Changing a nanobody against an anti-sigma factor antagonist

The target was an anti-sigma factor antagonist: MAEEPVPDRERAGQTGGLSVATTTTDGIRVLHPTGEIDHHTCGQLRQALNELTADRPRVVVDMSRVTFMDSSGINTLIAAYKHVTAAEGWIRIAAPTVPVLRVLQLVRLDGLITCYPDLDQALAP

The starting binder was a 121-residue nanobody: QVQLVESGGGLVQAGGSLRLSCAASGFTSGVFEMGWYRQAPGKQRELVAAIIHDIYIEYADFVKGRFTISRGNAKNTVYLQMNSLSVEDTAVYYCATVGLDGGTTRITAYWGQGTQVTVSS

Predicted starting complex, target first:
Amino acid sequence: MAEEPVPDRERAGQTGGLSVATTTTDGIRVLHPTGEIDHHTCGQLRQALNELTADRPRVVVDMSRVTFMDSSGINTLIAAYKHVTAAEGWIRIAAPTVPVLRVLQLVRLDGLITCYPDLDQALAP
Amino acid sequence: QVQLVESGGGLVQAGGSLRLSCAASGFTSGVFEMGWYRQAPGKQRELVAAIIHDIYIEYADFVKGRFTISRGNAKNTVYLQMNSLSVEDTAVYYCATVGLDGGTTRITAYWGQGTQVTVSS
């Protein structure tokens, strides 16, 4: 008697999700996560970040559509920072929403990964 | 439960040196900072030095190059080397960890019981 029902879709309307689109601008890889970054969803962000195989990777994470981020997201970004820096590249954050920026500042990640108010500024040389 | 045990405090003459040690156990997964704070009588507790994400080091302005924070090879051990001590450095020194609570935007600090540093003129 161990059949677990699939969670009710009506309640799932409150469940966060994440999608990550990737574009390239002038040799810079731009990740466009949309939704919430937490323990349940951070794997999608990690996978997109792990696909950075170029020498001297240049990465911008456009967080303008990210509504929530917890310690799982923070740890994912730290791992990406270590990888990118070891390969003599860089990673930047663009347009974090107010709640996301607050978390970045609370954990002092903004001292390691520069946060820009918009994507154009993060892409500037 | 998080436990922090400081050692290495004591009495030292101005211009002297001390090395503080902190052993930590029972960490939660959200810890992003490990470091040293101090509190003199009648003053607020203030940052001295911290290691952030095991990468970035921050020193308070009053340190002015006199102190060095480092990690030990033993996991969860942190040191504070204090040189050129002056009377103004007299305080109780606390080891601390700071972590982000899972699934929230709150941070929690854990403190040791502190070790007294007294600098005589």
């Amino acid at each position: 008697m161990a059949e677990e029902p699939v969670p009710d879709r009506e309640r799932a309307g409150q469940t966060g999700g994440l999608s990550v689109a990737t574009t390239t601008t002038d040799g810079i890889r731009v990740l466009h996560p949309t939704g919430e970054i937490d323990h349940h969803t951070c794997g999608q962000l990690r996978q997109a970040l792990n696909e950075l195989t170029a020498d001297r990777p240049r990465v911008v994470v456009d967080m303008s559509r990210v509504t929530f981020m917890d310690s799982s997201g923070i740890n994912t970004l730290i791992a990406a920072y270590k990888h990118v820096t070891a390969a003599e590249g860089w990673i930047r954050i663009a347009a974090p929403t107010v709640p996301v920026l607050r978390v970045l500042q609370l954990v002092r990640l903004d001292g390691l990964i520069t946060c820009y108010p918009d994507l154009d500024q993060a892409l500037a040389p | 439960q998080v436990q922090l045990v400081e050692s290495g405090g004591g009495l030292v003459q101005a211009g002297g040196s001390l090395r503080l040690s902190c052993a930590a156990s029972g960490f939660t997964s959200g810890v992003f900072e490990m470091g040293w704070y101090r509190q003199a009588p009648g003053k607020q507790r203030e940052l001295v030095a911290a290691i952030i994400h095991d990468i970035y080091i921050e020193y308070a302005d009053f340190v002015k190059g006199r102190f060095t924070i480092s990690r030990g090879n033993a996991k969860n051990t942190v040191y504070l080397q204090m040189n050129s001590l002056s009377v103004e450095d007299t305080a109780v020194y606390y080891c601390a960890t700071v972590g982000l609570d899972g699934g929230t935007t709150r941070i929690t600090a854990y403190w040791g019981q502190g070790t007294q540093v007294t600098v005589s003129s």

The site was a mostly helical patch of the target, where hydrophobic Ile78, Leu106, Val107 and Leu112 lay alongside polar Asn75 and positively charged Arg108. All three of the nanobody's binding loops, CDR1 to CDR3, reached it. Residues are numbered sequentially along each chain, not by an antibody scheme.

Every structure and every shift in binding described here was predicted, not measured. Each round changed the best design so far, called the template.

In the first round, changing the binder's Glu58 to Gln lowered predicted binding. This CDR2 glutamate had formed a salt bridge with the target's Arg108, whereas glutamine made only a hydrogen bond. The two side chains are similar in size, so the lost negative charge was the likely cost. Glu58 stayed.

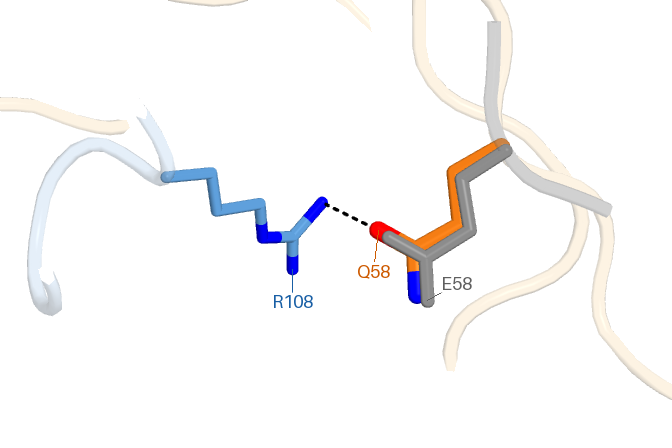
Glu58 to Gln beside the target's Arg108, with the old side chain gray, the new one orange and target residues blue. These views use one predicted model apiece and draw its polar contacts as dashes; only those that persist from model to model count as bonds in the text.

With Phe32 changed to Thr in CDR1, the complex was expected to be far less stable. The phenylalanine ring had rested on the target's Val107, and without it the binder could not be placed reliably. Threonine was probably too small to fill that space, and the change was dropped.

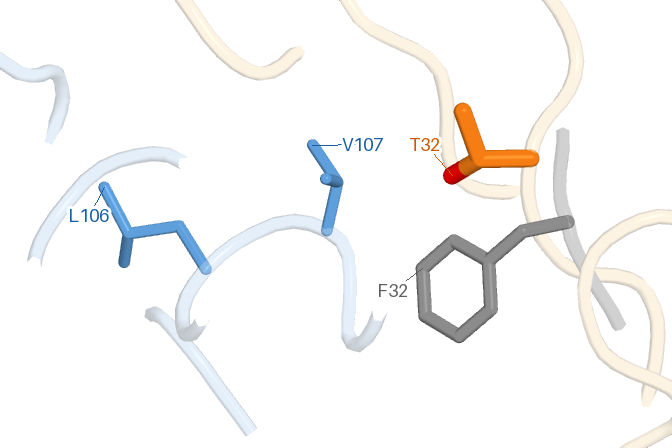
Phe32 to Thr, with the target's Leu106 and Val107.

Next came Phe32 to Trp together with Ile52 to Ser. The pair hurt predicted binding and was set aside. In the template, Phe32 met the target's Val107 and Ile52 of CDR2 lay against its Arg108, but the variant's position was uncertain. Tryptophan may have been too bulky, or serine too small and polar.

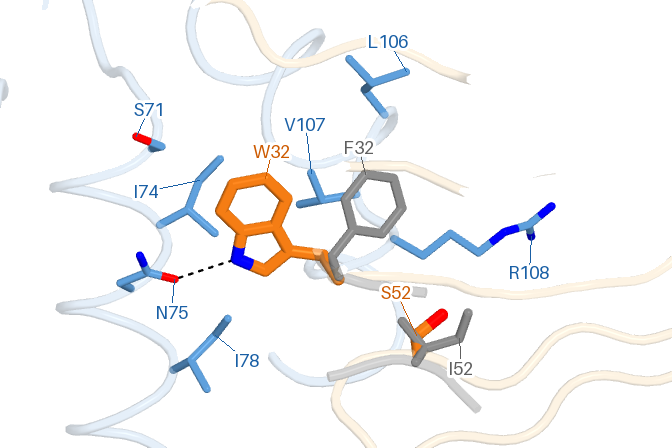
Phe32 to Trp and Ile52 to Ser, with target residues including Ile78, Val107 and Arg108.

The variant with His53 to Gly and Asp54 to Gly, both in CDR2, had much lower computed affinity. His53 had touched the target's Ile78 and Val107 and hydrogen-bonded to the Val107 backbone, while Asp54 had no lasting contact. No dependable structure emerged, but two glycines would strip away the histidine's contacts and could loosen the loop. The template stood.

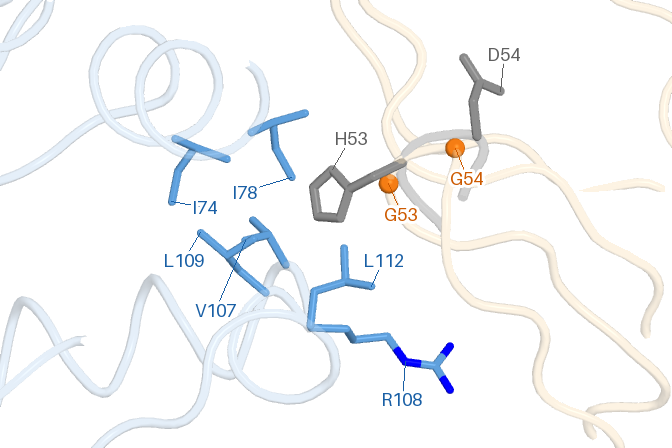
His53 to Gly and Asp54 to Gly, overlaid on the template's pose near the target's Ile78, Val107 and Leu112.

In round five, Phe32 to Leu with Gly102 to Lys sharply lowered predicted binding. The changes removed the ring from the target's Val107 and put a long, charged side chain in CDR3, where glycine had grazed the target's Ser71. Without a trustworthy model of the complex, either could have been responsible. Neither was kept.

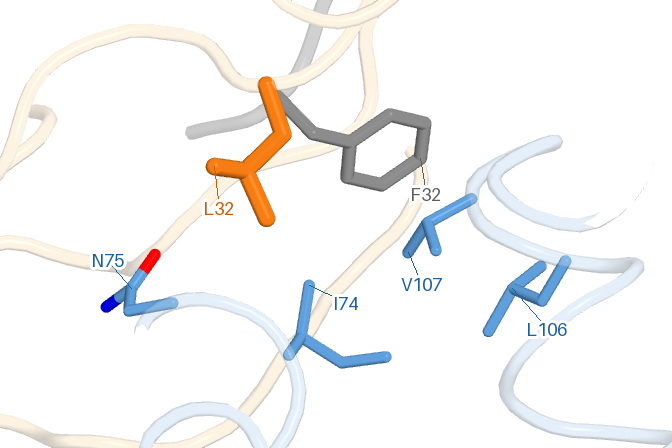
Phe32 to Leu, with the target's Ile74, Asn75, Leu106 and Val107.

When the binder acquired Tyr56 to Arg in CDR2, the complex was predicted to be more stable. Tyrosine had leaned on the target's Leu112, while arginine only brushed that residue and the neighboring Gly111, so the contacts did not explain the gain. Arg56 entered the template.

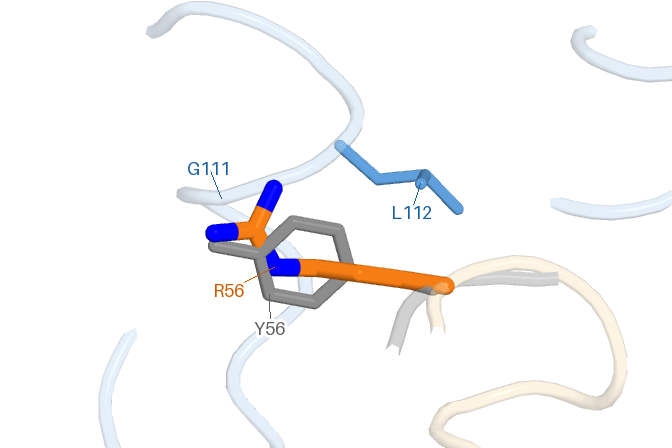
Tyr56 to Arg, with the target's Gly111 and Leu112.

Round seven brought Gly30 to Asp and Phe32 to Tyr, both in CDR1. They hurt predicted binding badly and were discarded. Tyr32 reached the target's Ile74, Asn75, Ile78 and Val107, with a hydrogen bond to Asn75, while position 30 went from skimming the target's Ser71 to skimming Asn75. The binder shifted and gained contacts elsewhere, but its Ser29 lost a backbone hydrogen bond to Asn75 and its Leu100 left Val107. The contacts gave no clear explanation, though the loop may have tolerated aspartate's charge or reduced flexibility poorly.

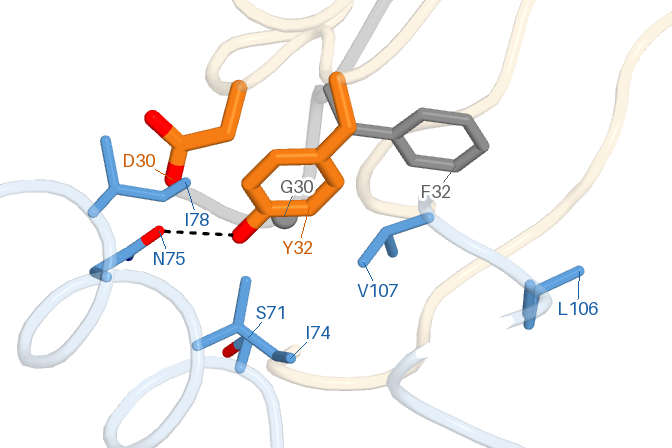
Gly30 to Asp and Phe32 to Tyr, with target residues including Ser71, Asn75 and Val107.

The variant pairing Phe32 to Tyr with Glu33 to Val had higher computed affinity and became the template. Tyr32 made the same contacts as in the previous round. Position 33, also in CDR1, traded a salt bridge with the target's Arg108 for packing against Val107 and Arg108. The binder shifted again: its Leu100 left Val107, its Val98 settled on the target's Leu106 and Val107, and its Arg56 moved against Leu112. Valine plausibly suited this greasy surface, but neither change was tried alone. The same tyrosine had now given opposite outcomes with different partners.

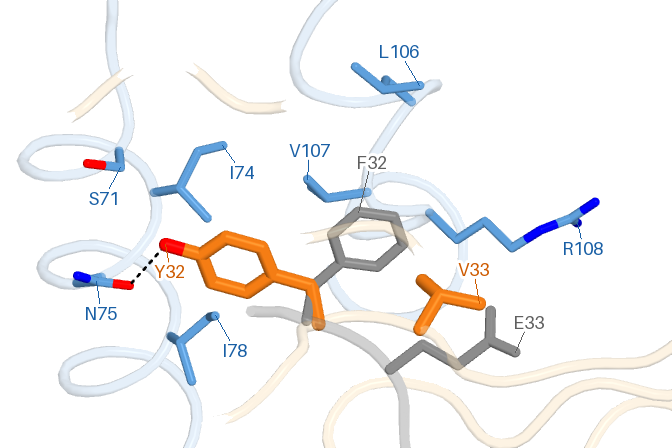
Phe32 to Tyr and Glu33 to Val, with target residues including Asn75, Val107 and Arg108.

In round nine, Ala109 to Val in the binder's CDR3 kept predicted binding about steady. Both side chains only just reached the target's Leu106, so the added bulk apparently had little to work with. The template retained alanine.

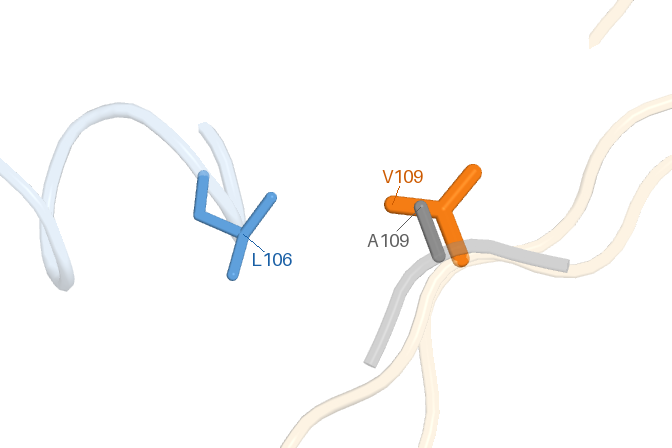
Ala109 to Val, with the target's Leu106.

With Tyr32 to Leu and His53 to Val, the complex was expected to be much less stable. Leucine held on to the target's Val107 but lost Ile74, Ile78 and the hydrogen bond to Asn75. Valine kept none of the histidine's contacts, and the binder's Ile55 slid from the target's Tyr81 and Lys82 to Ile78. Hydrophobic character without the reach of the rings seemed insufficient, and both changes were dropped.

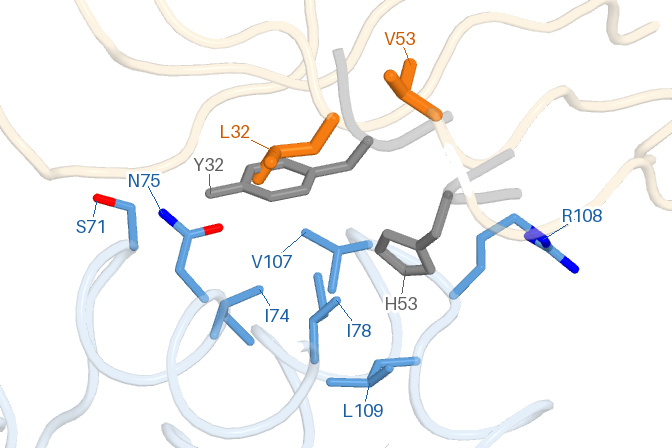
Tyr32 to Leu and His53 to Val, with target residues including Asn75, Ile78 and Val107.

Then came Tyr32 to Thr on its own. It greatly hurt predicted binding. Threonine made no consistent contact where tyrosine had spanned the target's Ile74, Asn75, Ile78 and Val107, and the binder's His53 also lost the target's Leu112. As in round two, position 32 appeared to need a ring, so tyrosine stayed.

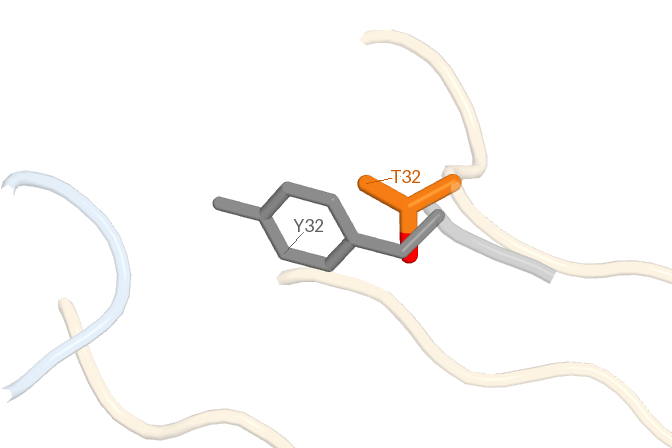
Tyr32 to Thr, with the old binder overlaid on the new pose.

The variant carrying His53 to Phe and Ile55 to Trp in CDR2 had higher predicted affinity. Phe53 gave up the hydrogen bond to the target's Val107 backbone but still lay against Ile78, Val107 and Leu112, and added Leu109, all natural partners for a nonpolar ring. Trp55 met the target's Tyr81, Lys82 and Leu112 as isoleucine had, with a broader surface. Fuller hydrophobic packing probably outweighed the lost bond and Tyr32's looser fit against the target's Asn75, though neither change could be credited alone. Both joined the template.

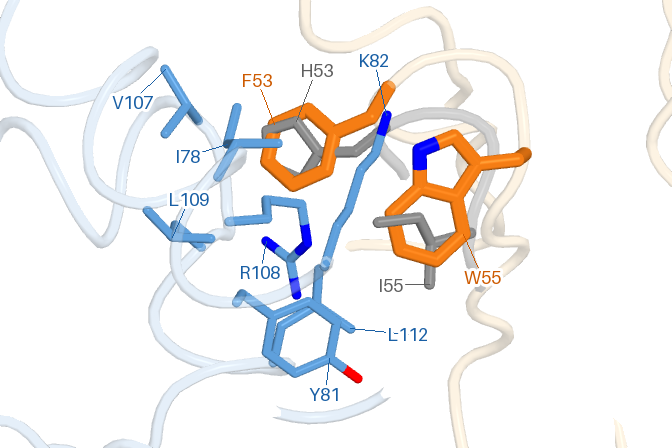
His53 to Phe and Ile55 to Trp, with target residues including Ile78, Tyr81, Leu109 and Leu112.

In round thirteen, Asp54 to Gly left predicted binding about the same. Neither residue engaged the target consistently, and small contact shifts elsewhere made little net difference. This suggested that losing His53 had been the larger problem in round four, although the template had since changed. Asp54 remained.

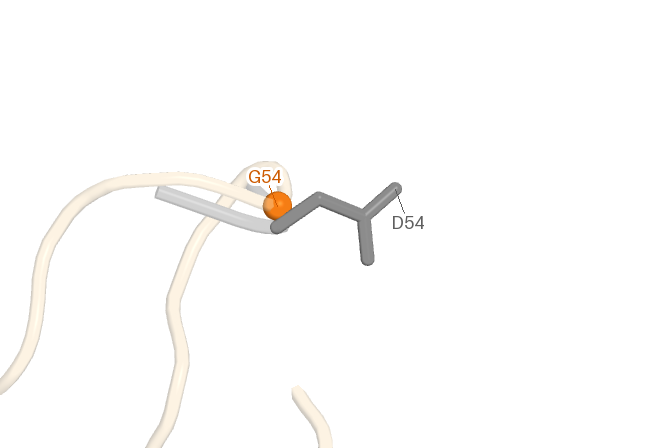
Asp54 to Gly in the binder.

When the binder took on Phe53 to Ser and Trp55 to Phe, the modelled complex was less stable. Ser53 scarcely reached the target's Ile78 and let go of Val107, Leu109 and Leu112. Phe55 kept tryptophan's partners and added Ile78, which made the serine the likelier cause, though it was not isolated. The template was unchanged.

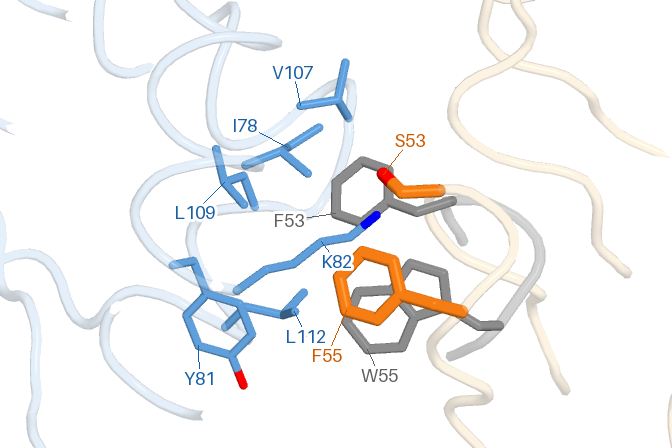
Phe53 to Ser and Trp55 to Phe, with target residues including Ile78, Tyr81, Lys82 and Leu112.

Round fifteen combined Arg56 to Ile with Ile107 to Arg. The pair severely hurt predicted binding and was not kept. By now Arg56 lay against the target's Gly111 and Leu112 and hydrogen-bonded to the Gly111 backbone. The binder's Ile107, in CDR3, sat among the target's Ser71, Ile74, Leu106 and Val107. The variant had no reliable placement, but losing that bond and pushing a charge into mostly nonpolar surroundings were both plausible costs.

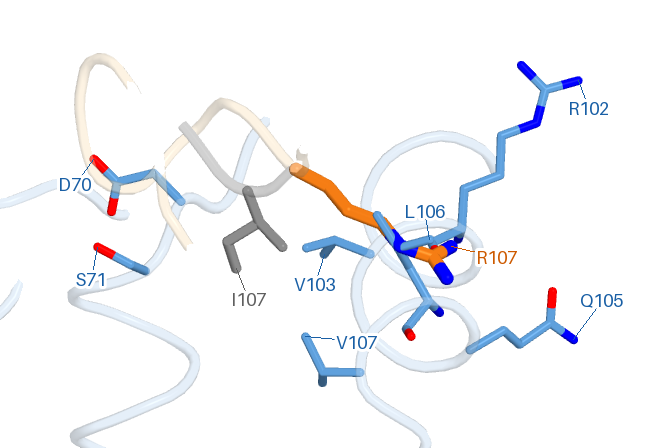
The binder's Ile107 to Arg, overlaid on the template's pose near the target's Ser71, Leu106 and Val107.

The best design overall came from round twelve: QVQLVESGGGLVQAGGSLRLSCAASGFTSGVYVMGWYRQAPGKQRELVAAIIFDWRIEYADFVKGRFTISRGNAKNTVYLQMNSLSVEDTAVYYCATVGLDGGTTRITAYWGQGTQVTVSS

It carried Phe32 to Tyr, Glu33 to Val, His53 to Phe, Ile55 to Trp and Tyr56 to Arg. Its interface was modelled with confidence, and it was predicted to bind far better than the starting nanobody.

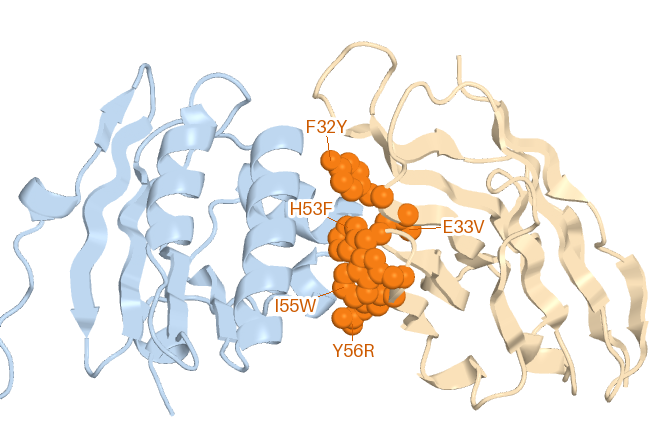
The final complex, with the target pale blue, the binder pale orange and side chains that differ from the start as orange spheres.

Against this target, the predictions favored aromatic rings spread across the hydrophobic patch. These were tyrosine at binder position 32, which also hydrogen-bonded to the target's Asn75, phenylalanine at 53 between the target's Ile78 and Leu112, and tryptophan at 55 against its Tyr81 and Lys82. Branched nonpolar side chains at binder positions 33, 98 and 107 surrounded the target's Val107. Polar contacts completed the interface, linking the binder's Glu58 to the target's Arg108, Arg56 to the Gly111 backbone, and Thr105 to Asp70 and Ser71.

Binder positions 54 and 109 were indifferent to the single changes tried. The predictions argued against a small side chain at 32 and against neutralizing Glu58. Less directly, through paired changes, they also disfavored shrinking position 53 and placing aspartate at 30 or arginine at 107.